Engineer: The target is a DUF427 domain-containing protein from Fomitopsidaceae: MDAWFKEASQNIDKGKRINIVEAPRRVRVEVDGVELANTTRPRLLYETGLPPRIYIPPEDCHKELLKSTELVTHCPYKGDANYYTIELPTGKKLDNAVWYYADPTESDAAGIKGYVSFYDTKVKHHVDAV

The starting antibody Fv is: VH: QVQLQESGPGLVKPSETLSLTCTVSGFSGGTNYIHWVRQAPGKGLEWLGVITRRGAKAYNTPFTSRLTISVDTSKNQFSLKLSSVTAADTAVYYCARRGDRYLDHWGQGTLVTVSS VL: EIVLTQSPDFQSVTPKEKVTITCRASQSVEDFLHWYQQKPDQSPKLLIKHASTLASGIPSRFSGSGSGTDFTLTINSLEAEDAATYYCQQGFTTPWTFGQGTKLEIK

Structure prediction before any mutation:
């Protein structure tokens, strides 16, 4: 995964706080053996001073496992984030484990509009070649 | 009232594939998760896996290479296939509805015997 | 995998007496520990959910207690119809696991 992040970052504009890169790899997200997402169209978000974030098209997620919550947080550079709690088929819940920006206010963040991102501490990401 | 009923052949030969269906009736939108559990004669209960109506699923680890759980929402049917069976797979097979991390409704079960 | 160990494996008891069955988990399952009753040739029936909450339709002589690793099912004033095998189950993590069972016979 680190090699992929490094490769994808080679053409970012370091003068911008936010860079979004289309980086085709198969990304699978899982927890407890349950697939949450499987995409060949991930987008990587690079933000100054922060580790890279994987953003996934919502259509490539198992939406039946994602339950909207009332949590909203604000990022000055991306806008308001909405959250999902993951409810696994067993009924286990991972509270507010997924976020997305429905209407990013900054043009540099437009590329992640509606894409979801999972907390690395709560799920596993697997990255394969396309 | 939710009702679950397992069906399938009672006898399967060794090395073949065991195939079962679970038909769910009386459902009005509350049961989106079906679990499979088996019980060898005179033995305890063994959890096999779970599936949602949309196909998200999890398997008990020893079965990941042999077990397939699937759903046909048009028929309100959930299916289990277990390949390469041996005598150790002889059991009563149940489908069950999930509550909050427990199983609150069980089918009556169907015995599958693996014998040559 | 979380191992659930029940005690005893078998008990023969007199009606109207109190029965206690224990379930010990190999690691904490919080309160995601549930109890089932299975009579001969029948499906399991949920008795107690989340360690201590009676399932719908279950007589009040059944009760559960515990959290973490040590759990108890109690039957106060046992009745003849309570002759069955009892299982604990954890729903804390995948794979879900069951205890080996406790068979109760009524004298």
């Amino acid at each position: 995964m680190d090699a992929w992040f490094k490769e994808a970052s080679q053409n970012i504009d370091k003068g911008k706080r936010i860079n979004i890169v289309e980086a085709p790899r198969r990304v699978r997200v899982e927890v407890d053996g349950v697939e949450l997402a499987n995409t060949t169209r991930p987008r990587l978000l690079y933000e100054t001073g922060l580790p890279p974030r994987i953003y996934i098209p919502p259509e490539d997620c198992h939406k039946e496992l994602l339950k909207s919550t009332e949590l909203v947080t604000h990022c000055p550079y991306k806008g308001d984030a909405n959250y999902y709690t993951i409810e696994l088929p067993t009924g286990k819940k991972l509270d507010n484990a997924v976020w997305y920006y429905a209407d990013p206010t900054e043009s540099d963040a437009a590329g992640i509009k509606g894409y979801v991102s999972f907390y690395d501490t709560k799920v596993k990401h697997h990255v394969d070649a396309v | 009232q939710v009702q679950l009923q397992e069906s399938g052949p009672g006898l399967v030969k060794p090395s073949e594939t065991l195939s079962l269906t679970c038909t769910v009736s009386g459902f009005s939108g509350g049961t989106n998760y079906i679990h499979w559990v088996r019980q060898a004669p005179g033995k305890g209960l063994e959890w096999l896996g779970v599936i949602t109506r949309r196909g998200a699923k999890a398997y008990n680890t020893p079965f990941t290479s042999r077990l397939t759980i699937s759903v046909d929402t048009s028929k309100n049917q959930f299916s289990l296939k277990l390949s390469s069976v041996t005598a150790a797979d002889t059991a009563v097979y149940y489908c069950a509805r999930r509550g909050d991390r427990y199983l609150d409704h069980w089918g009556q079960g169907t015995l599958v015997t693996v014998s040559s | 995998e979380i191992v659930l160990t029940q005690s005893p494996d078998f008990q023969s008891v007199t009606p109207k007496e109190k029965v206690t069955i224990t379930c010990r988990a190999s690691q904490s399952v919080e309160d995601f520990l549930h109890w089932y009753q299975q009579k001969p040739d029948q499906s399991p029936k949920l008795l107690i959910k989340h360690a201590s909450t009676l399932a719908s339709g279950i007589p009040s002589r059944f009760s559960g207690s515990g959290s973490g690793t040590d759990f108890t099912l109690t039957i106060n004033s046992l009745e003849a119809e309570d002759a069955a095998t009892y299982y604990c189950q954890q729903g804390f993590t995948t794979p879900w696991t069951f205890g080996q069972g406790t068979k109760l016979e009524i004298k």

Analyst: All structures and binding outcomes here are computed predictions, unsupported by any experiment.

Engineer: Numbering each chain sequentially, the first trial combines heavy Thr52 to Asp, Arg54 to Ser and Arg98 to Asn. What happens?

Analyst: Computed binding goes down sharply. In the parent, heavy Thr52 and Arg54 touch target Glu64, while heavy Arg98 forms a salt bridge with target Glu87. The variant cannot be placed reliably. Removing positive charges and adding a negative one probably suits these glutamates poorly, but no single mutation can be blamed.

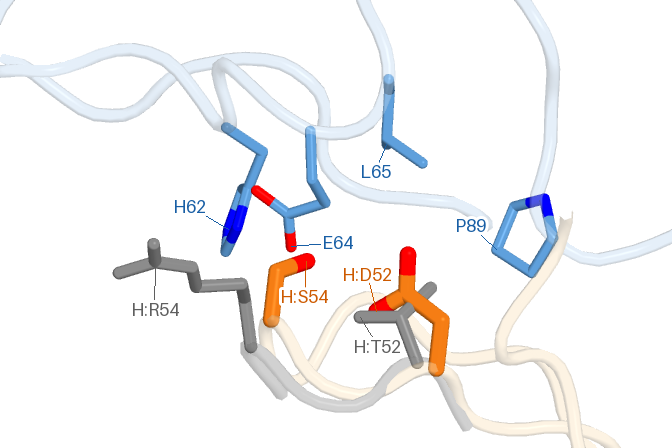
Heavy Arg54 to Ser and Thr52 to Asp are overlaid on the parent's pose near target His62, Glu64, Leu65 and Pro89, with old side chains gray, new ones orange and target residues blue. Here and below, any dashes link polar atoms that lie close in one sampled model; a bond that most other predictions lack is treated as absent in the text.

Engineer: What about heavy Arg101 to Gly?

Analyst: It is far inferior by the score. The arginine rests against target Gly91 and Lys92, and without it no dependable binding mode emerges. Glycine has no side chain to replace that packing.

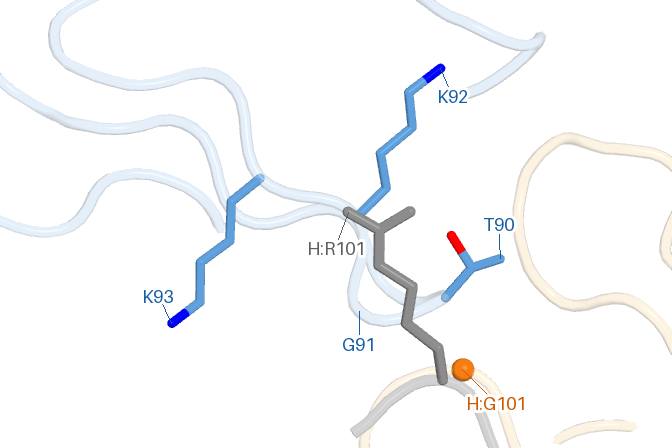
Heavy Arg101 to Gly is shown with target Thr90, Gly91, Lys92 and Lys93.

Engineer: And heavy Arg101 to Lys?

Analyst: This also underperforms badly in silico, leaving the placement uncertain. Lysine keeps the positive charge, so the fit against target Gly91 and Lys92 may depend on arginine's reach and flat guanidinium group.

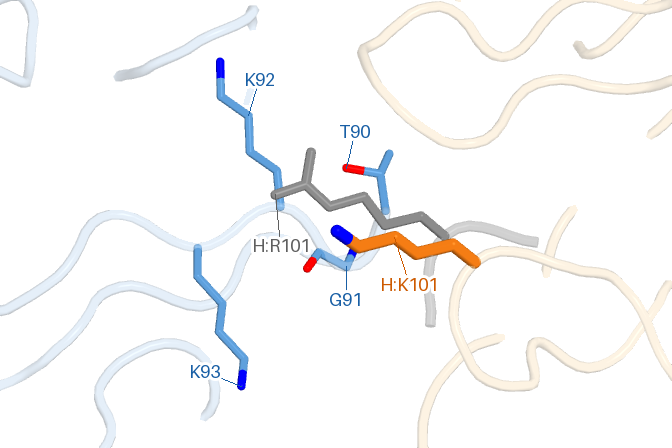
Heavy Arg101 to Lys appears beside target Thr90 through Lys93.

Engineer: How does light Thr93 to Asp fare?

Analyst: The modelled interface improves, and this becomes the parent. The threonine, in CDR-L3, only grazes target Asp32 and Lys92. Aspartate forms a salt bridge with that lysine, apparently outweighing repulsion from target Asp32.

Elsewhere, heavy Trp47 replaces heavy His35 against target Thr90, and heavy Arg101 gains a hydrogen bond to the target Gly91 backbone. Heavy Arg98 loses its contact with that glycine and its bond to the target Leu88 backbone.

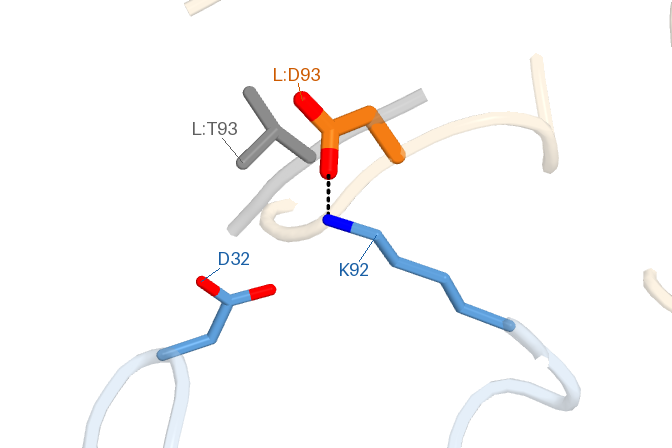
Light Thr93 to Asp is shown with target Asp32 and Lys92.

Engineer: What comes of heavy Arg54 to Ala, heavy Arg101 to Tyr and light Thr94 to Asn together?

Analyst: Computed binding holds about level, so the parent stays. Heavy Ala54 still touches target Glu64. Heavy Tyr101 lies against target Gly91, but loses the hydrogen bond there and the contact with target Lys92. Light Asn94 trades a hydrogen bond to target Thr90 for one to the target Asp32 backbone, while light Trp96 gains one to the target Thr90 backbone. Tyrosine's flat ring may stand in for arginine, though the other mutations could mask a cost.

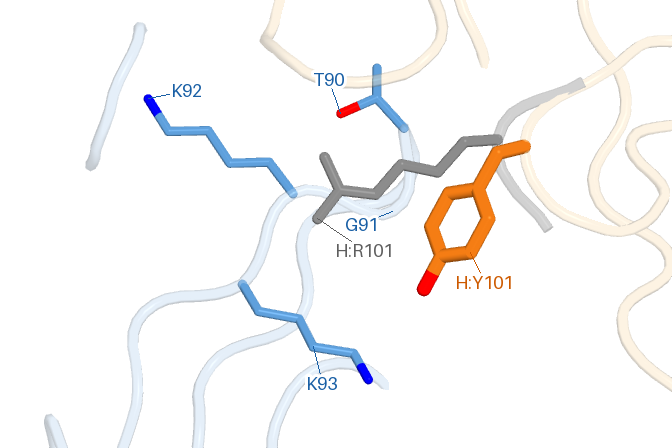
Heavy Arg101 to Tyr is drawn with target Thr90 through Lys93.

Engineer: What does light Pro95 to Gln do?

Analyst: It is predicted to boost binding greatly and is carried forward. Proline makes no lasting target contact, and glutamine merely brushes target Asp32. However, light Thr94 now hydrogen-bonds to that aspartate and meets target Leu88, and the light Asp93 backbone bonds to target Thr90. Heavy Arg101 loses its packing against target Lys92. Removing proline's rigid ring plausibly lets CDR-L3 settle into a better fit.

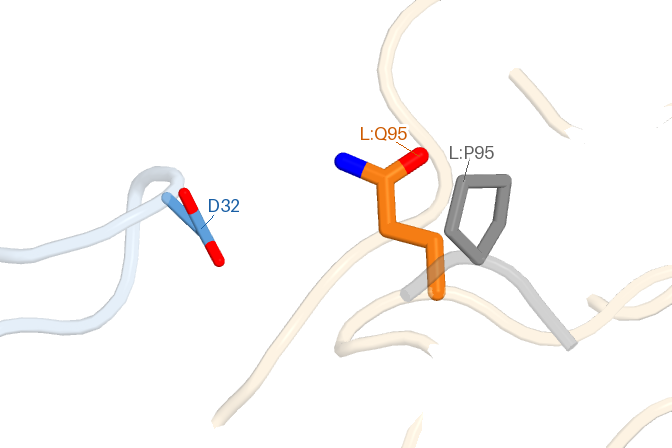
Light Pro95 to Gln appears with target Asp32.

Engineer: How about heavy Val50 to Tyr?

Analyst: The modelled interface deteriorates severely. This CDR-H2 valine sits against target Pro89, whereas the variant has no trustworthy pose. The aromatic ring is probably too bulky for the space.

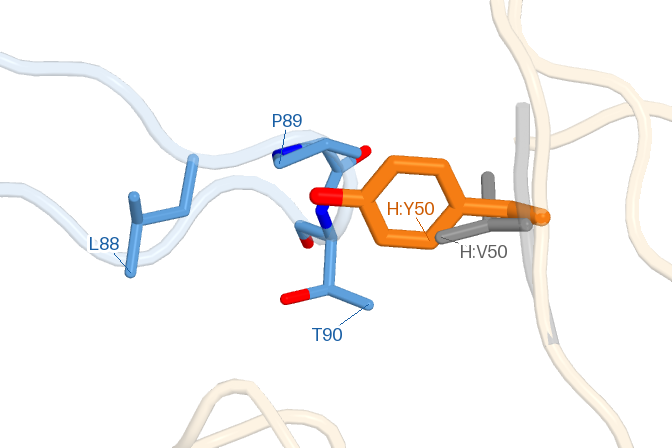
Heavy Val50 to Tyr is laid onto the parent's pose beside target Leu88, Pro89 and Thr90.

Engineer: And heavy Arg53 to Asn, heavy Asp100 to Gly and light Phe92 to Tyr?

Analyst: The combination outperforms the parent in silico and replaces it. Neither heavy position steadily touches the target before or after, and either ring at light 92 only skims target Lys92. Heavy Thr31 gains contact with target Glu64, but the contacts neither clearly explain the improvement nor single out a mutation.

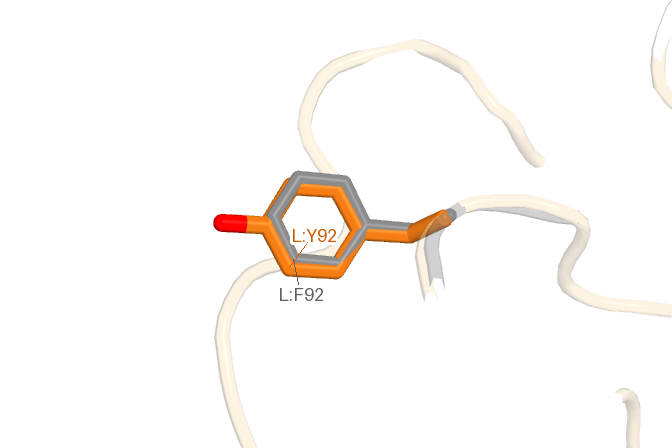
Light Phe92 to Tyr is shown with no target residue near enough to draw.

Engineer: What follows from heavy Thr52 to Trp, heavy Gly55 to Ser and light Trp96 to Leu?

Analyst: Together they are predicted to diminish binding greatly. In the parent, heavy Thr52 hydrogen-bonds to target Glu64, heavy Gly55 grazes target His62 and Glu64, and light Trp96 leans on target Thr90. The variant's placement is unresolved. Crowding in CDR-H2 or lost light-chain packing could each contribute.

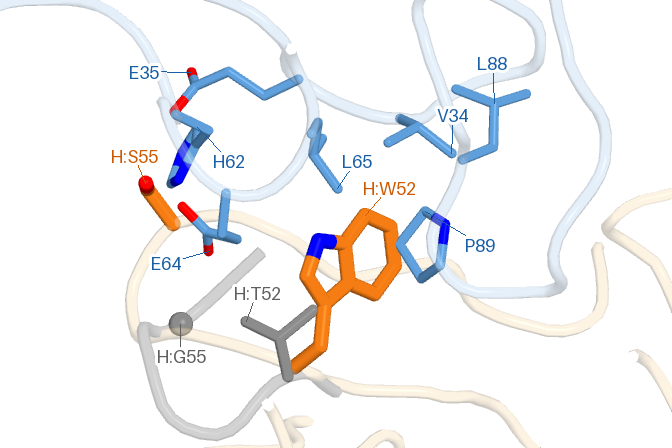
Heavy Thr52 to Trp and Gly55 to Ser are overlaid on the parent's pose near target His62, Glu64, Leu65 and Pro89.

Engineer: What about heavy Thr52 to Asn alone?

Analyst: It is inferior by the score. Asparagine keeps both the packing and the hydrogen bond with target Glu64, but the heavy Ala56 backbone loses its own bond to that glutamate. Threonine's compact, branched shape may position the loop better.

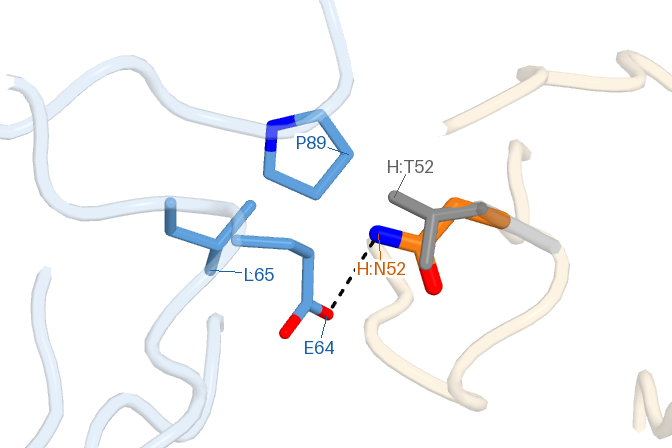
Heavy Thr52 to Asn is shown with target Glu64, Leu65 and Pro89.

Engineer: And heavy Ala56 to Ser?

Analyst: Computed binding goes down. Alanine nestles against target His62, Glu64 and Leu65. Serine keeps the backbone bond to the glutamate and adds a side-chain one, but packs only against the leucine. The light Asp93 and Thr94 backbones also lose their bonds to target Thr90. The added hydrogen bond seemingly cannot repay those losses.

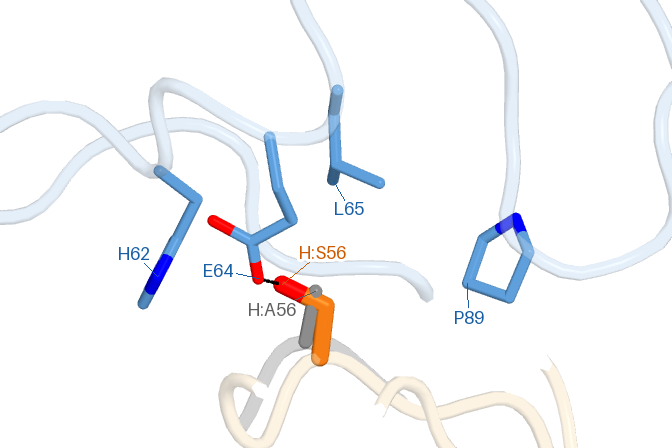
Heavy Ala56 to Ser appears among target His62, Glu64, Leu65 and Pro89.

Engineer: How does heavy Arg54 to Tyr compare?

Analyst: It roughly ties by the score, and the parent is retained. Tyrosine contacts target Glu64 as arginine does, though the light Asp93 backbone loses its bond to target Thr90. Positive charge seems dispensable here, consistent with the earlier trial containing alanine.

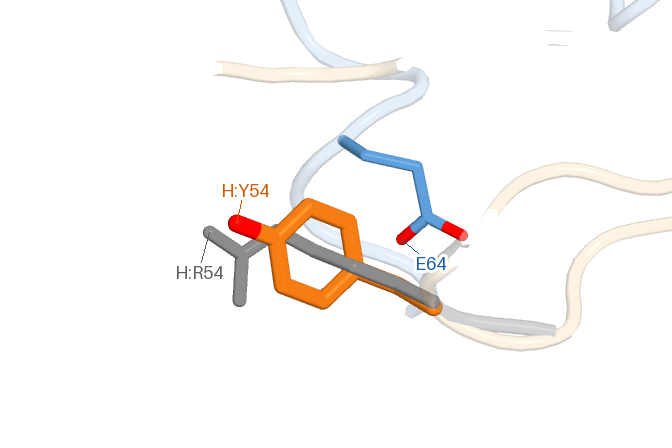
Heavy Arg54 to Tyr is drawn beside target Glu64.

Engineer: What happens with heavy Ala58 to Asn?

Analyst: The variant underperforms by a wide margin in silico. Alanine only lightly touches target Val34 and Pro89, and asparagine yields no reliable complex. Space may be tight, but such faint contacts leave the cause unclear.

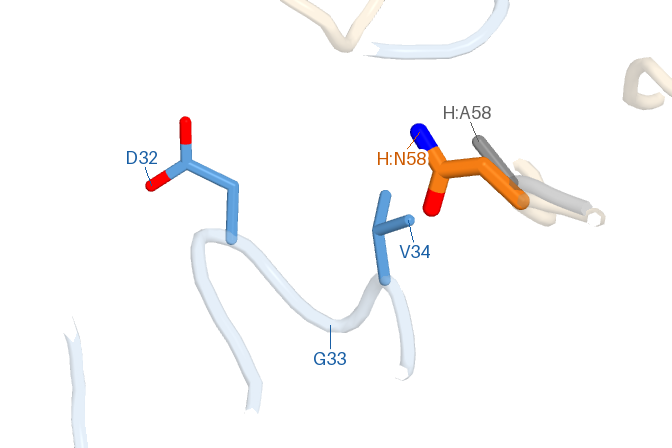
Heavy Ala58 to Asn is laid onto the parent's pose near target Asp32, Gly33 and Val34.

Engineer: And heavy Val50 to Phe?

Analyst: Computed binding goes down steeply. Valine's fit against target Pro89 gives way to an uncertain pose. Phenylalanine lacks tyrosine's hydroxyl yet also fares badly, which points to ring bulk.

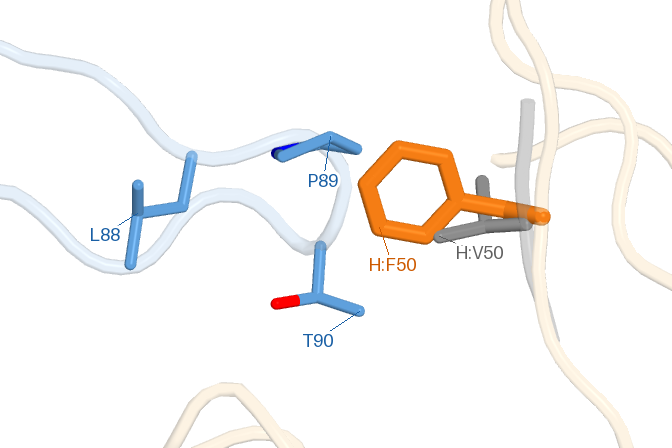
Heavy Val50 to Phe is overlaid on the parent's pose with target Leu88, Pro89 and Thr90.

Engineer: Which design is best overall?

Analyst: The one from the eighth trial, which is far superior to the start by the score. It carries heavy Arg53 to Asn and Asp100 to Gly, with light Phe92 to Tyr, Thr93 to Asp and Pro95 to Gln: VH: QVQLQESGPGLVKPSETLSLTCTVSGFSGGTNYIHWVRQAPGKGLEWLGVITNRGAKAYNTPFTSRLTISVDTSKNQFSLKLSSVTAADTAVYYCARRGGRYLDHWGQGTLVTVSS VL: EIVLTQSPDFQSVTPKEKVTITCRASQSVEDFLHWYQQKPDQSPKLLIKHASTLASGIPSRFSGSGSGTDFTLTINSLEAEDAATYYCQQGYDTQWTFGQGTKLEIK

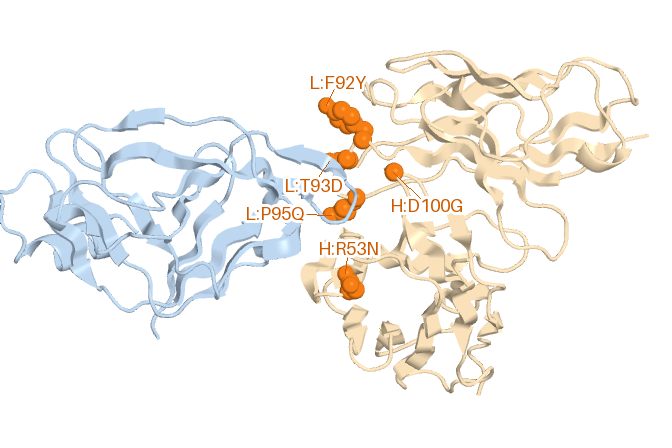
The final complex shows the target in pale blue and the binder in pale orange, with side chains that differ from the start as orange spheres.

Engineer: What does this target want from a binder?

Analyst: The predictions favor a close fit around target Glu87 through Lys92. Heavy Arg98 and light Asp93 supply complementary charges at either end. Heavy Tyr33 and a compact Val50 meet target Pro89, while heavy Trp47 and light Trp96 meet target Thr90. Heavy 101 suits arginine, or possibly tyrosine. Glutamine is preferred to proline at light 95, with light Thr94 bonding to target Asp32. Around target Glu64, the small heavy Thr52 and Ala56 are favored, while heavy 54 is tolerant.

On the heavy chain, the predictions argue against aromatic rings at 50, asparagine at 52 or 58, serine at 56, and glycine or lysine at 101.